# Substitutions along a minibinder's interface with SarZ

The starting design is a 71-residue helical minibinder that lays its second helix across SarZ, an HTH-type transcriptional regulator from Bacillaceae. All structures and binding effects here come from computation, not measurement.

Target sequence: MKNIDYTQICVCANLRKKTRVVTQLYDKLLQPTGLKITQYSMLANIAHQQSVSISRLGAILLLDQTTITRNINLLKQNGYVDLMRDPQDARTKIITLTDKGVEKLNEAAPIWQDIQERIINDIGIEKYEEFYETLKTIQKIIKSYDEE

Starting binder: ETKREEKERLEREFERFLERYAKRFERIEEKFAKTGDEELFKKDFKRAFERFKFRAQGFRFQFFLVNLALQ

This is the structural model for those sequences.
């Protein structure tokens, strides 16, 4: 085949294509828990922060305010998180995990761990670390465009 | 920083994590000793233990990475 697959030479297209298939794998393996990988990631980050504003969580996840707000409302609807006003700033909403949310995380975490370990073992730790550093470099490049 | 130094830091962080939760469980037990409220004790214990388990899973993953790098 003579034709070039642009998803192999365009940085953005390649990342979007690979993200799609990796997401599909995680979602498939997490399916018995009822969580999508994006929901697991949000709940895990909230757990790590113990409590966190919607705005701060959006910044951590690199999501815009509309997207993070919609996803948090879905998690609240499922009973996994609570929202409350920040006592020091009534306009700010703070997210915490419910007991049901923590139990759901504990159900999913071993599955996530097995996926992570399998991928990292197959890639090898050196290539995994190089991949992570490359992603950090890309983010730094993007940030430099915003500061110009 | 060497991978050995990174593991030693992680071990110290894990020890501090264990100490914080040991104190948390001690407070739950002390509250039960004072109140005799068995239902509150069960609720407090389960809540603390579930959160402990998830955080411990995070340490397990970090140890997996650091130990793999030392191979």

Helix 2 runs from the target's acidic Asp99 and Glu103, past Leu105 and Trp112, to Ile120 and Ile125. Each mutant is compared with the parent sequence, meaning the best design so far. Substituted residues belong to the binder, and their contact partners to the target.

## The acidic patch and the middle of helix 2

The first mutant changes lysine 46 to threonine and arginine 51 to lysine. Lys46 forms a salt bridge with Glu103, while Arg51 forms one with Asp99, hydrogen-bonds to the Leu97 backbone and touches Val102. Following these substitutions, predicted binding is reduced. Of those contacts only Val102 remains, so lost charge pairing is a likely cause.

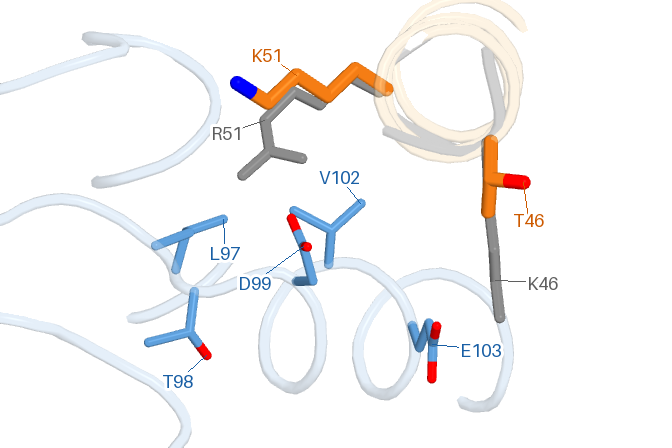
Lysine 46 to threonine and arginine 51 to lysine near Leu97, Asp99 and Glu103, with old side chains gray, new ones orange and target residues blue. Throughout, dashed lines are the polar contacts of just the one model drawn; only those that persist from model to model count as bonds in the text.

Next come glutamate 50 to aspartate and arginine 60 to glutamine. Glu50 lies against Glu103 and hydrogen-bonds to Asn106, and Arg60 rests on Gln113. Together they shift modelled binding favorably, and this mutant becomes the parent sequence. Asp50 keeps only the backbone bond and sits near Glu103's like charge, while Gln60 grazes Gln113. Neither explains the gain, though the binder's Gln57 and Phe61 pick up contacts.

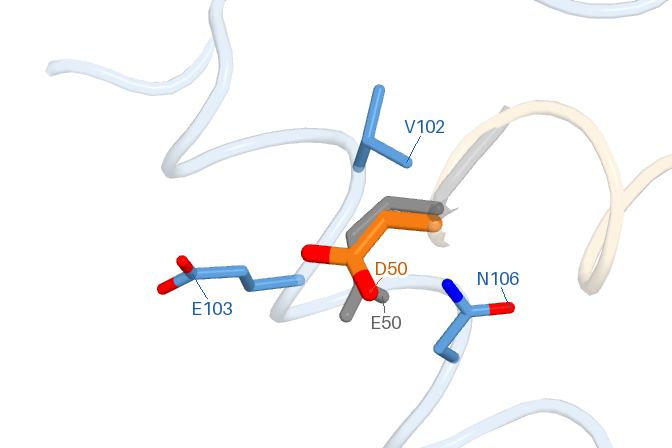
Glutamate 50 to aspartate beside target Val102, Glu103 and Asn106.

Arginine 47 to methionine is paired with lysine 53 to glutamate. Arg47 makes a salt bridge with Asp99, and Lys53 leans on Asn106. Relative to the parent sequence, the predicted interaction is weaker. Both new residues touch the same partners, but the salt bridge is gone, and losing positive charge probably suits this acidic surface poorly.

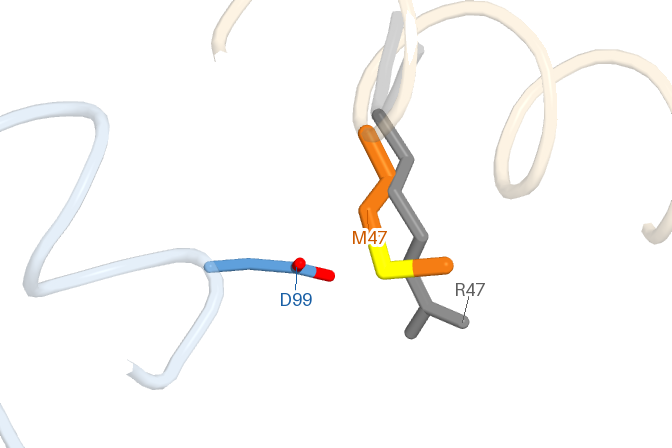
Arginine 47 to methionine beside target Asp99.

Another mutant combines aspartate 50 to serine, at the Asn106 backbone bond, with phenylalanine 61 to tryptophan. Phe61 nestles among Trp112, Gln113, Gln116, Glu117 and Ile120. Computed binding deteriorates. Ser50 keeps the bond, but Trp61 loses Glu117, and the binder's Lys46 and Gln57 lose contacts too. The larger ring may shift the helix.

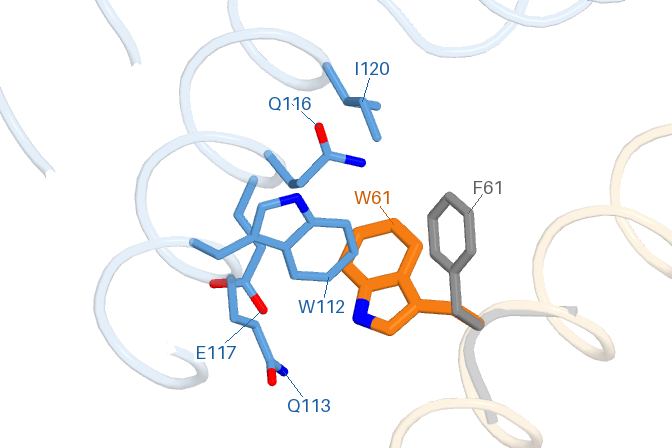
Phenylalanine 61 to tryptophan near target Trp112, Gln116 and Ile120, with the old binder laid onto the new pose.

Glutamine 57 to arginine comes with phenylalanine 64 to tryptophan. Gln57 touches Ala109 and hydrogen-bonds to Gln113, while Phe64 covers Glu117, Ile120 and Asn121. With these substitutions, the binder is expected to bind more tightly, and both are carried forward. Arg57 keeps the hydrogen bond and also reaches Pro110, and Trp64 offers the same partners a broader ring. Either could help by burying more surface.

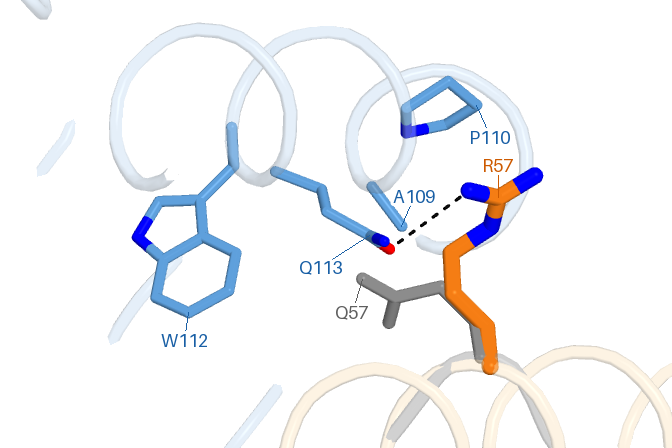
Glutamine 57 to arginine near target Ala109, Pro110 and Gln113.

The next pair is aspartate 50 to tyrosine, beside Glu103 and Asn106, and leucine 68 to alanine, against Ile125. Predicted binding drops. Tyr50 keeps the backbone bond and Ala68 still meets Ile125, but the binder's Lys46 loses Glu103 and its Leu65 loses Ile120. Alanine may be too small to support the packing there.

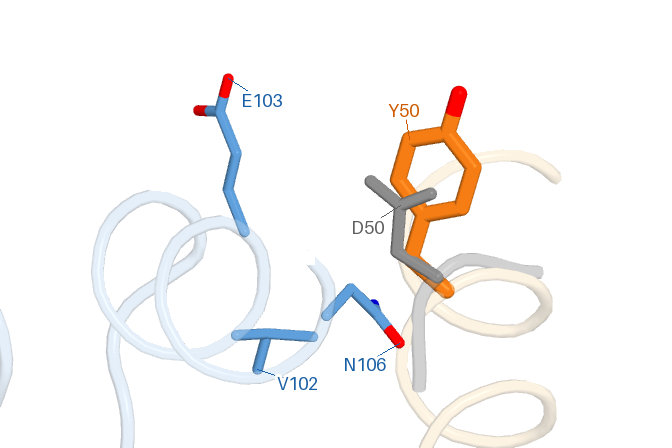
Aspartate 50 to tyrosine beside target Val102, Glu103 and Asn106.

Lysine 3 to serine is tried with phenylalanine 61 to tyrosine. Lys3, on helix 1, pairs with Glu129, and Phe61 sits against Trp112 and its neighbors. The pair shifts predicted binding sharply for the worse. No reliable bound arrangement emerges, so blaming either a lost salt bridge or a buried hydroxyl is guesswork.

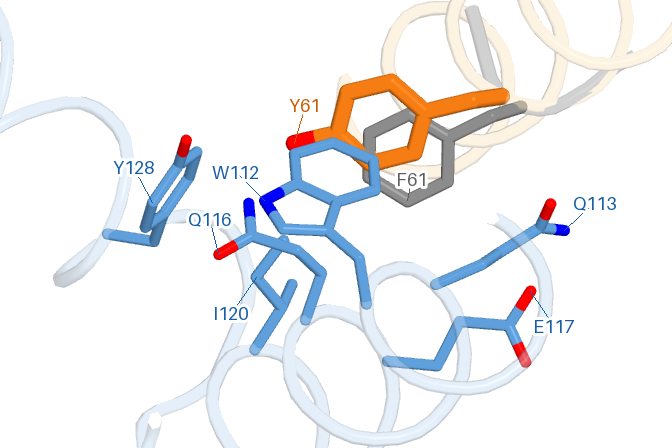
Phenylalanine 61 to tyrosine near target Trp112, Ile120 and Tyr128, with the mutant laid onto the earlier design's pose.

Arginine 51 to histidine, at the Asp99 salt bridge, accompanies phenylalanine 61 to leucine, beside Trp112. The modelled interaction is weaker than the parent sequence's. His51 touches Leu97 and Val102 without arginine's polar bonds, and Leu61 reaches only Trp112. Both side chains may be too short.

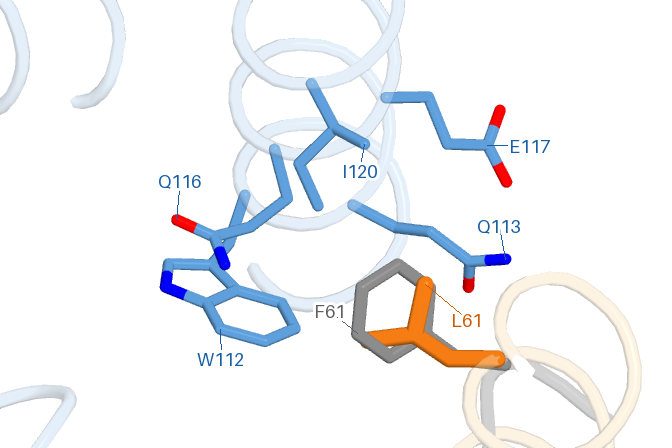
Phenylalanine 61 to leucine near target Trp112, Gln113, Gln116 and Glu117.

## Around Ile120 and Ile125

Here the substitutions are arginine 20 to histidine and leucine 65 to phenylalanine. Arg20 brushes the target's Gln50, and Leu65 touches Ile120. Predicted binding is essentially unchanged, so the parent sequence stays. His20 has no lasting contact, while Phe65 adds Ile125 and Tyr128. The ring seems to fit, but the pair yields no net gain.

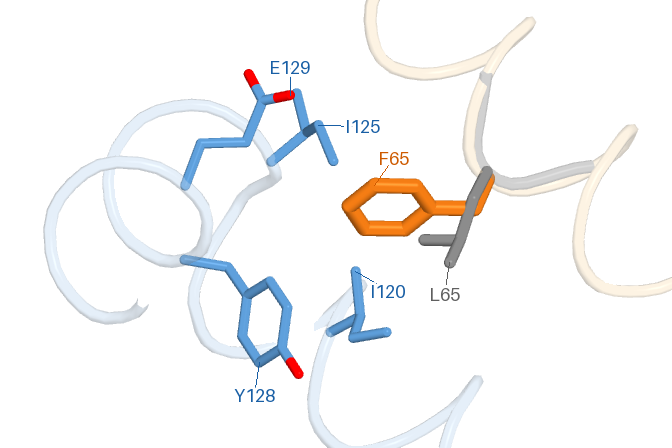
Leucine 65 to phenylalanine near target Ile120, Ile125 and Tyr128.

Alanine 69 to lysine alters a residue that only just reaches Ile125 and Glu129. The binder is expected to bind more tightly, and Lys69 joins the parent sequence. It lies against both residues, plausibly supplying a nonpolar stem for the isoleucine and positive charge near the glutamate, although no salt bridge appears.

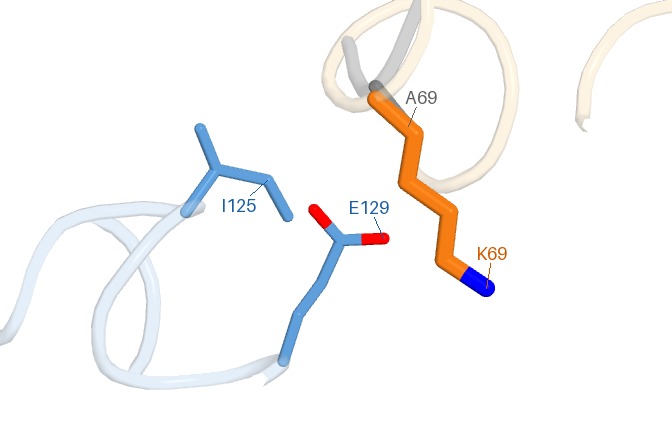
Alanine 69 to lysine beside target Ile125 and Glu129.

Leucine 68 to lysine and lysine 69 to leucine swap two neighbors of Ile125. Following the swap, computed binding is reduced. Both still touch Ile125 and Lys68 hydrogen-bonds to Asn121, but the binder's Leu65 loses Ile120. The charge seems better placed at 69, near Glu129.

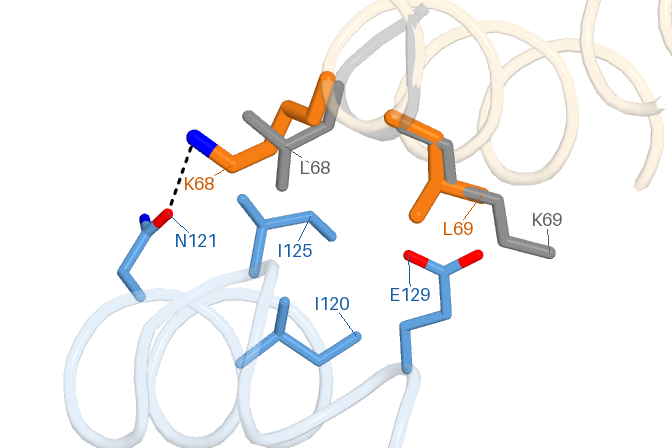
Leucine 68 to lysine and lysine 69 to leucine near target Asn121, Ile125 and Glu129.

Tryptophan 64 to arginine replaces the ring covering Glu117, Ile120 and Asn121. It shifts predicted binding unfavorably. Arg64 only skims Glu117, and the binder's Leu65 loses Tyr128. This single substitution suggests that broad packing matters more here than an opposite charge.

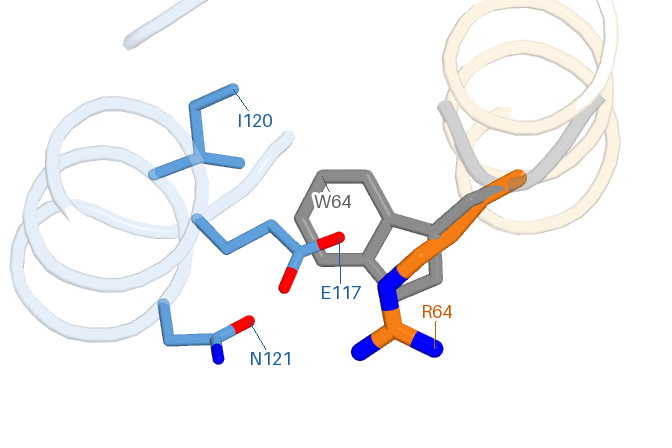
Tryptophan 64 to arginine near target Glu117, Ile120 and Asn121.

Arginine 55 to glutamine changes a residue in light contact with the target's Ala47, His48 and Gln50. The predicted interaction is neither stronger nor weaker, and Arg55 stays. Gln55 just brushes Ala47, so this position probably contributes little.

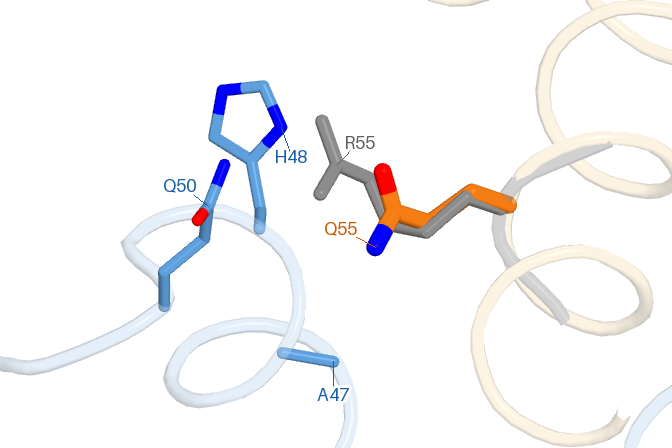
Arginine 55 to glutamine near target Ala47, His48 and Gln50.

Leucine 65 to aspartate is combined with lysine 69 to threonine. Leu65 rests against Ile120 and Tyr128, and Lys69 against Ile125 and Glu129. Computed binding deteriorates severely, and the binder has no dependable placement. Burying a carboxylate among hydrophobic residues is a plausible cause, though losing the lysine may contribute.

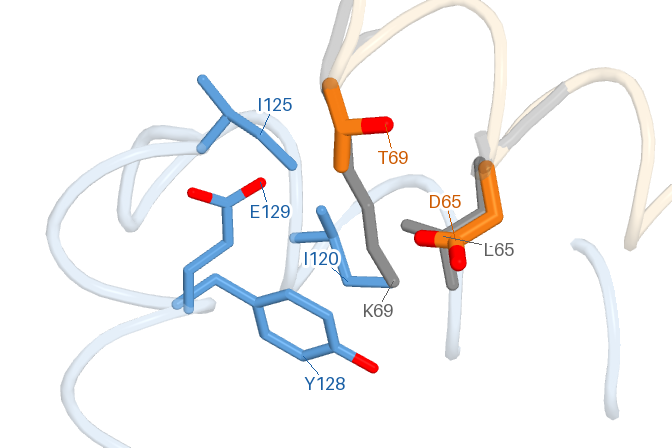
Leucine 65 to aspartate and lysine 69 to threonine near target Ile120, Tyr128 and Glu129.

## The Leu105 pocket and the rest of helix 2

This mutant carries lysine 53 to asparagine, beside Asn106, and phenylalanine 54 to valine. Phe54 fills a pocket formed by the target's Ala44, Ala47, Leu105 and Ala109. The binder is expected to bind less tightly. Asn53 gains a hydrogen bond to Asn106, but Val54 reaches only Leu105 in the pocket, probably leaving it underfilled.

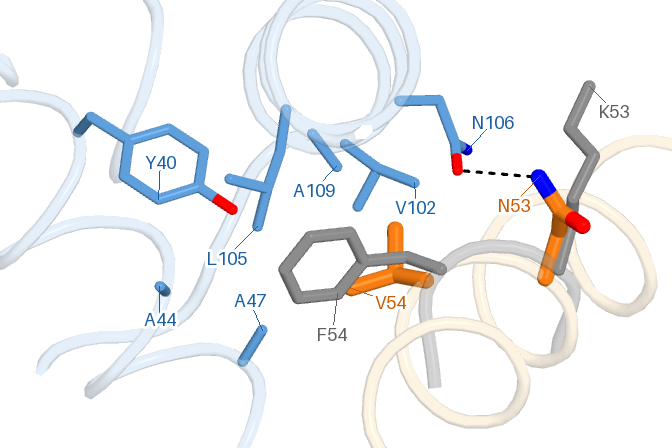
Lysine 53 to asparagine and phenylalanine 54 to valine near target Ala44, Leu105 and Asn106.

Leucine 65 to isoleucine, against Ile120 and Tyr128, comes with leucine 68 to glutamine, against Ile125. Predicted binding is reduced. Ile65 only grazes Ile120 and Ile125, Gln68 keeps Ile125, and the Glu129 salt bridge passes from the binder's Lys3 to Lys69. Isoleucine's branching or glutamine's polarity may loosen the packing.

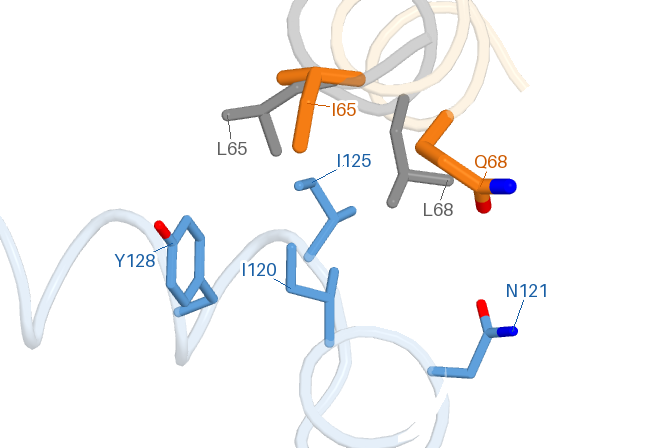
Leucine 65 to isoleucine and leucine 68 to glutamine near target Ile120, Ile125 and Tyr128.

Arginine 51 to asparagine is paired with glutamine 60 to histidine. Arg51 bonds to Leu97 and Asp99, and Gln60 by now hydrogen-bonds to Gln113. The pair shifts modelled binding unfavorably. His60 keeps its bond while Asn51 retains only Val102, which points to the missing arginine without isolating it.

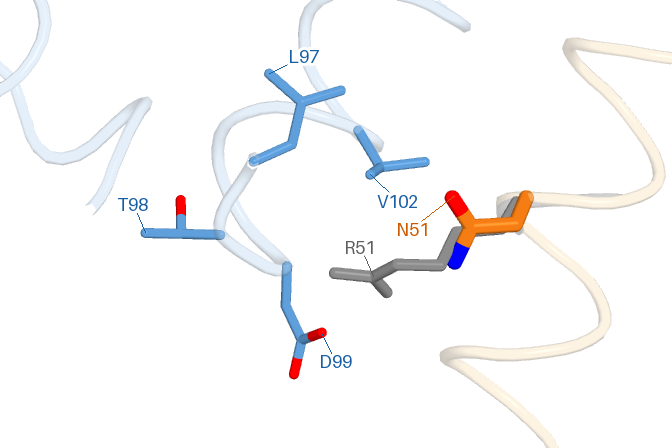
Arginine 51 to asparagine near target Leu97, Asp99 and Val102.

Aspartate 50 to leucine, beside Glu103, is tried with arginine 55 to glutamine, at the interface's edge. The predicted interaction is about as strong as before, and neither is kept. Gln55 has no stable contact, while Leu50 keeps the Asn106 bond and meets Asp99, Val102 and Glu103. Since Gln55 alone is neutral, position 50 apparently does not need its charge.

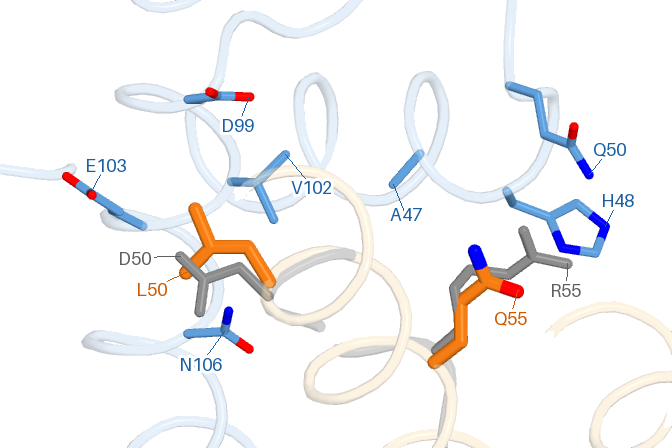
Aspartate 50 to leucine and arginine 55 to glutamine near target Ala47, Val102 and Glu103.

Arginine 20 to lysine, near the target's Gln50, accompanies phenylalanine 54 to asparagine, in the Leu105 pocket. Computed binding deteriorates. Lys20 hydrogen-bonds to Gln50 and Asn54 adds a bond to Asn106, but the pocket's alanines lose their partner. Polar bonds seem a poor trade for the ring.

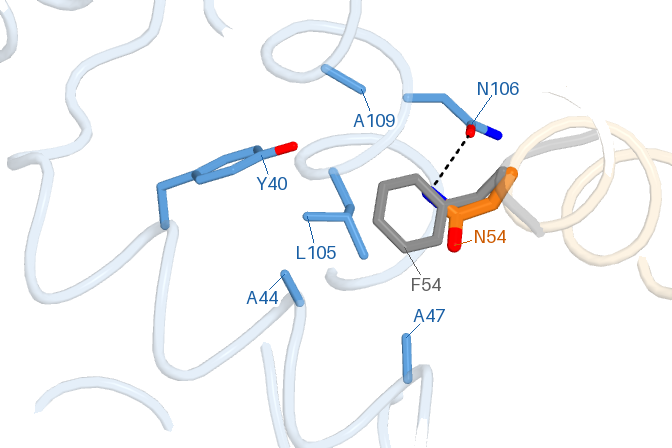
Phenylalanine 54 to asparagine near target Ala44, Ala47, Leu105 and Ala109.

## What SarZ wants from a binder

The best design carries Asp50, Arg57, Gln60, Trp64 and Lys69. It is predicted to bind far better than the start, with a confidently modelled interface.

Best binder: ETKREEKERLEREFERFLERYAKRFERIEEKFAKTGDEELFKKDFKRAFDRFKFRARGFQFQFWLVNLKLQ

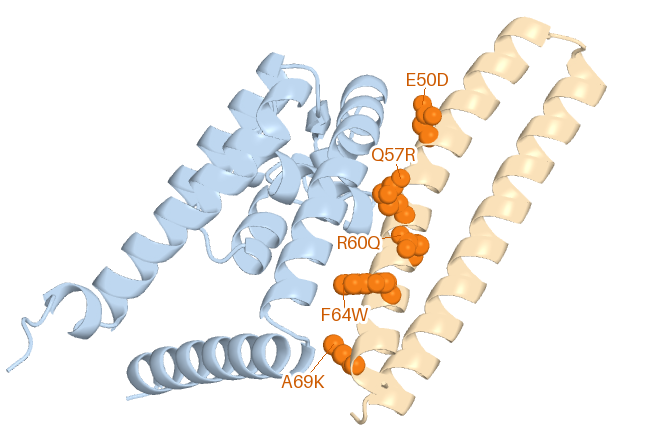
The final complex, with the target pale blue, the binder pale orange and side chains that differ from the start as orange spheres.

The predictions favor a hydrophobic stripe on the binder: Phe54 in the Leu105 pocket, Phe61 beside Trp112, Trp64 over Ile120, leucine or phenylalanine at 65, and Leu68 against Ile125. Positive residues flank it, with Lys46, Arg47 and Arg51 facing Asp99 and Glu103, and Lys3 and Lys69 near Glu129. Arg57 and Gln60 supply hydrogen bonds to Gln113, while positions 50 and 55 tolerate some change.

Most of this evidence comes from paired substitutions, so individual preferences are tentative. The predictions argue against shrinking the aromatic anchors, swapping Phe61 for another ring, putting charge at 64, 65 or 68, and removing positive residues that face the acidic patches.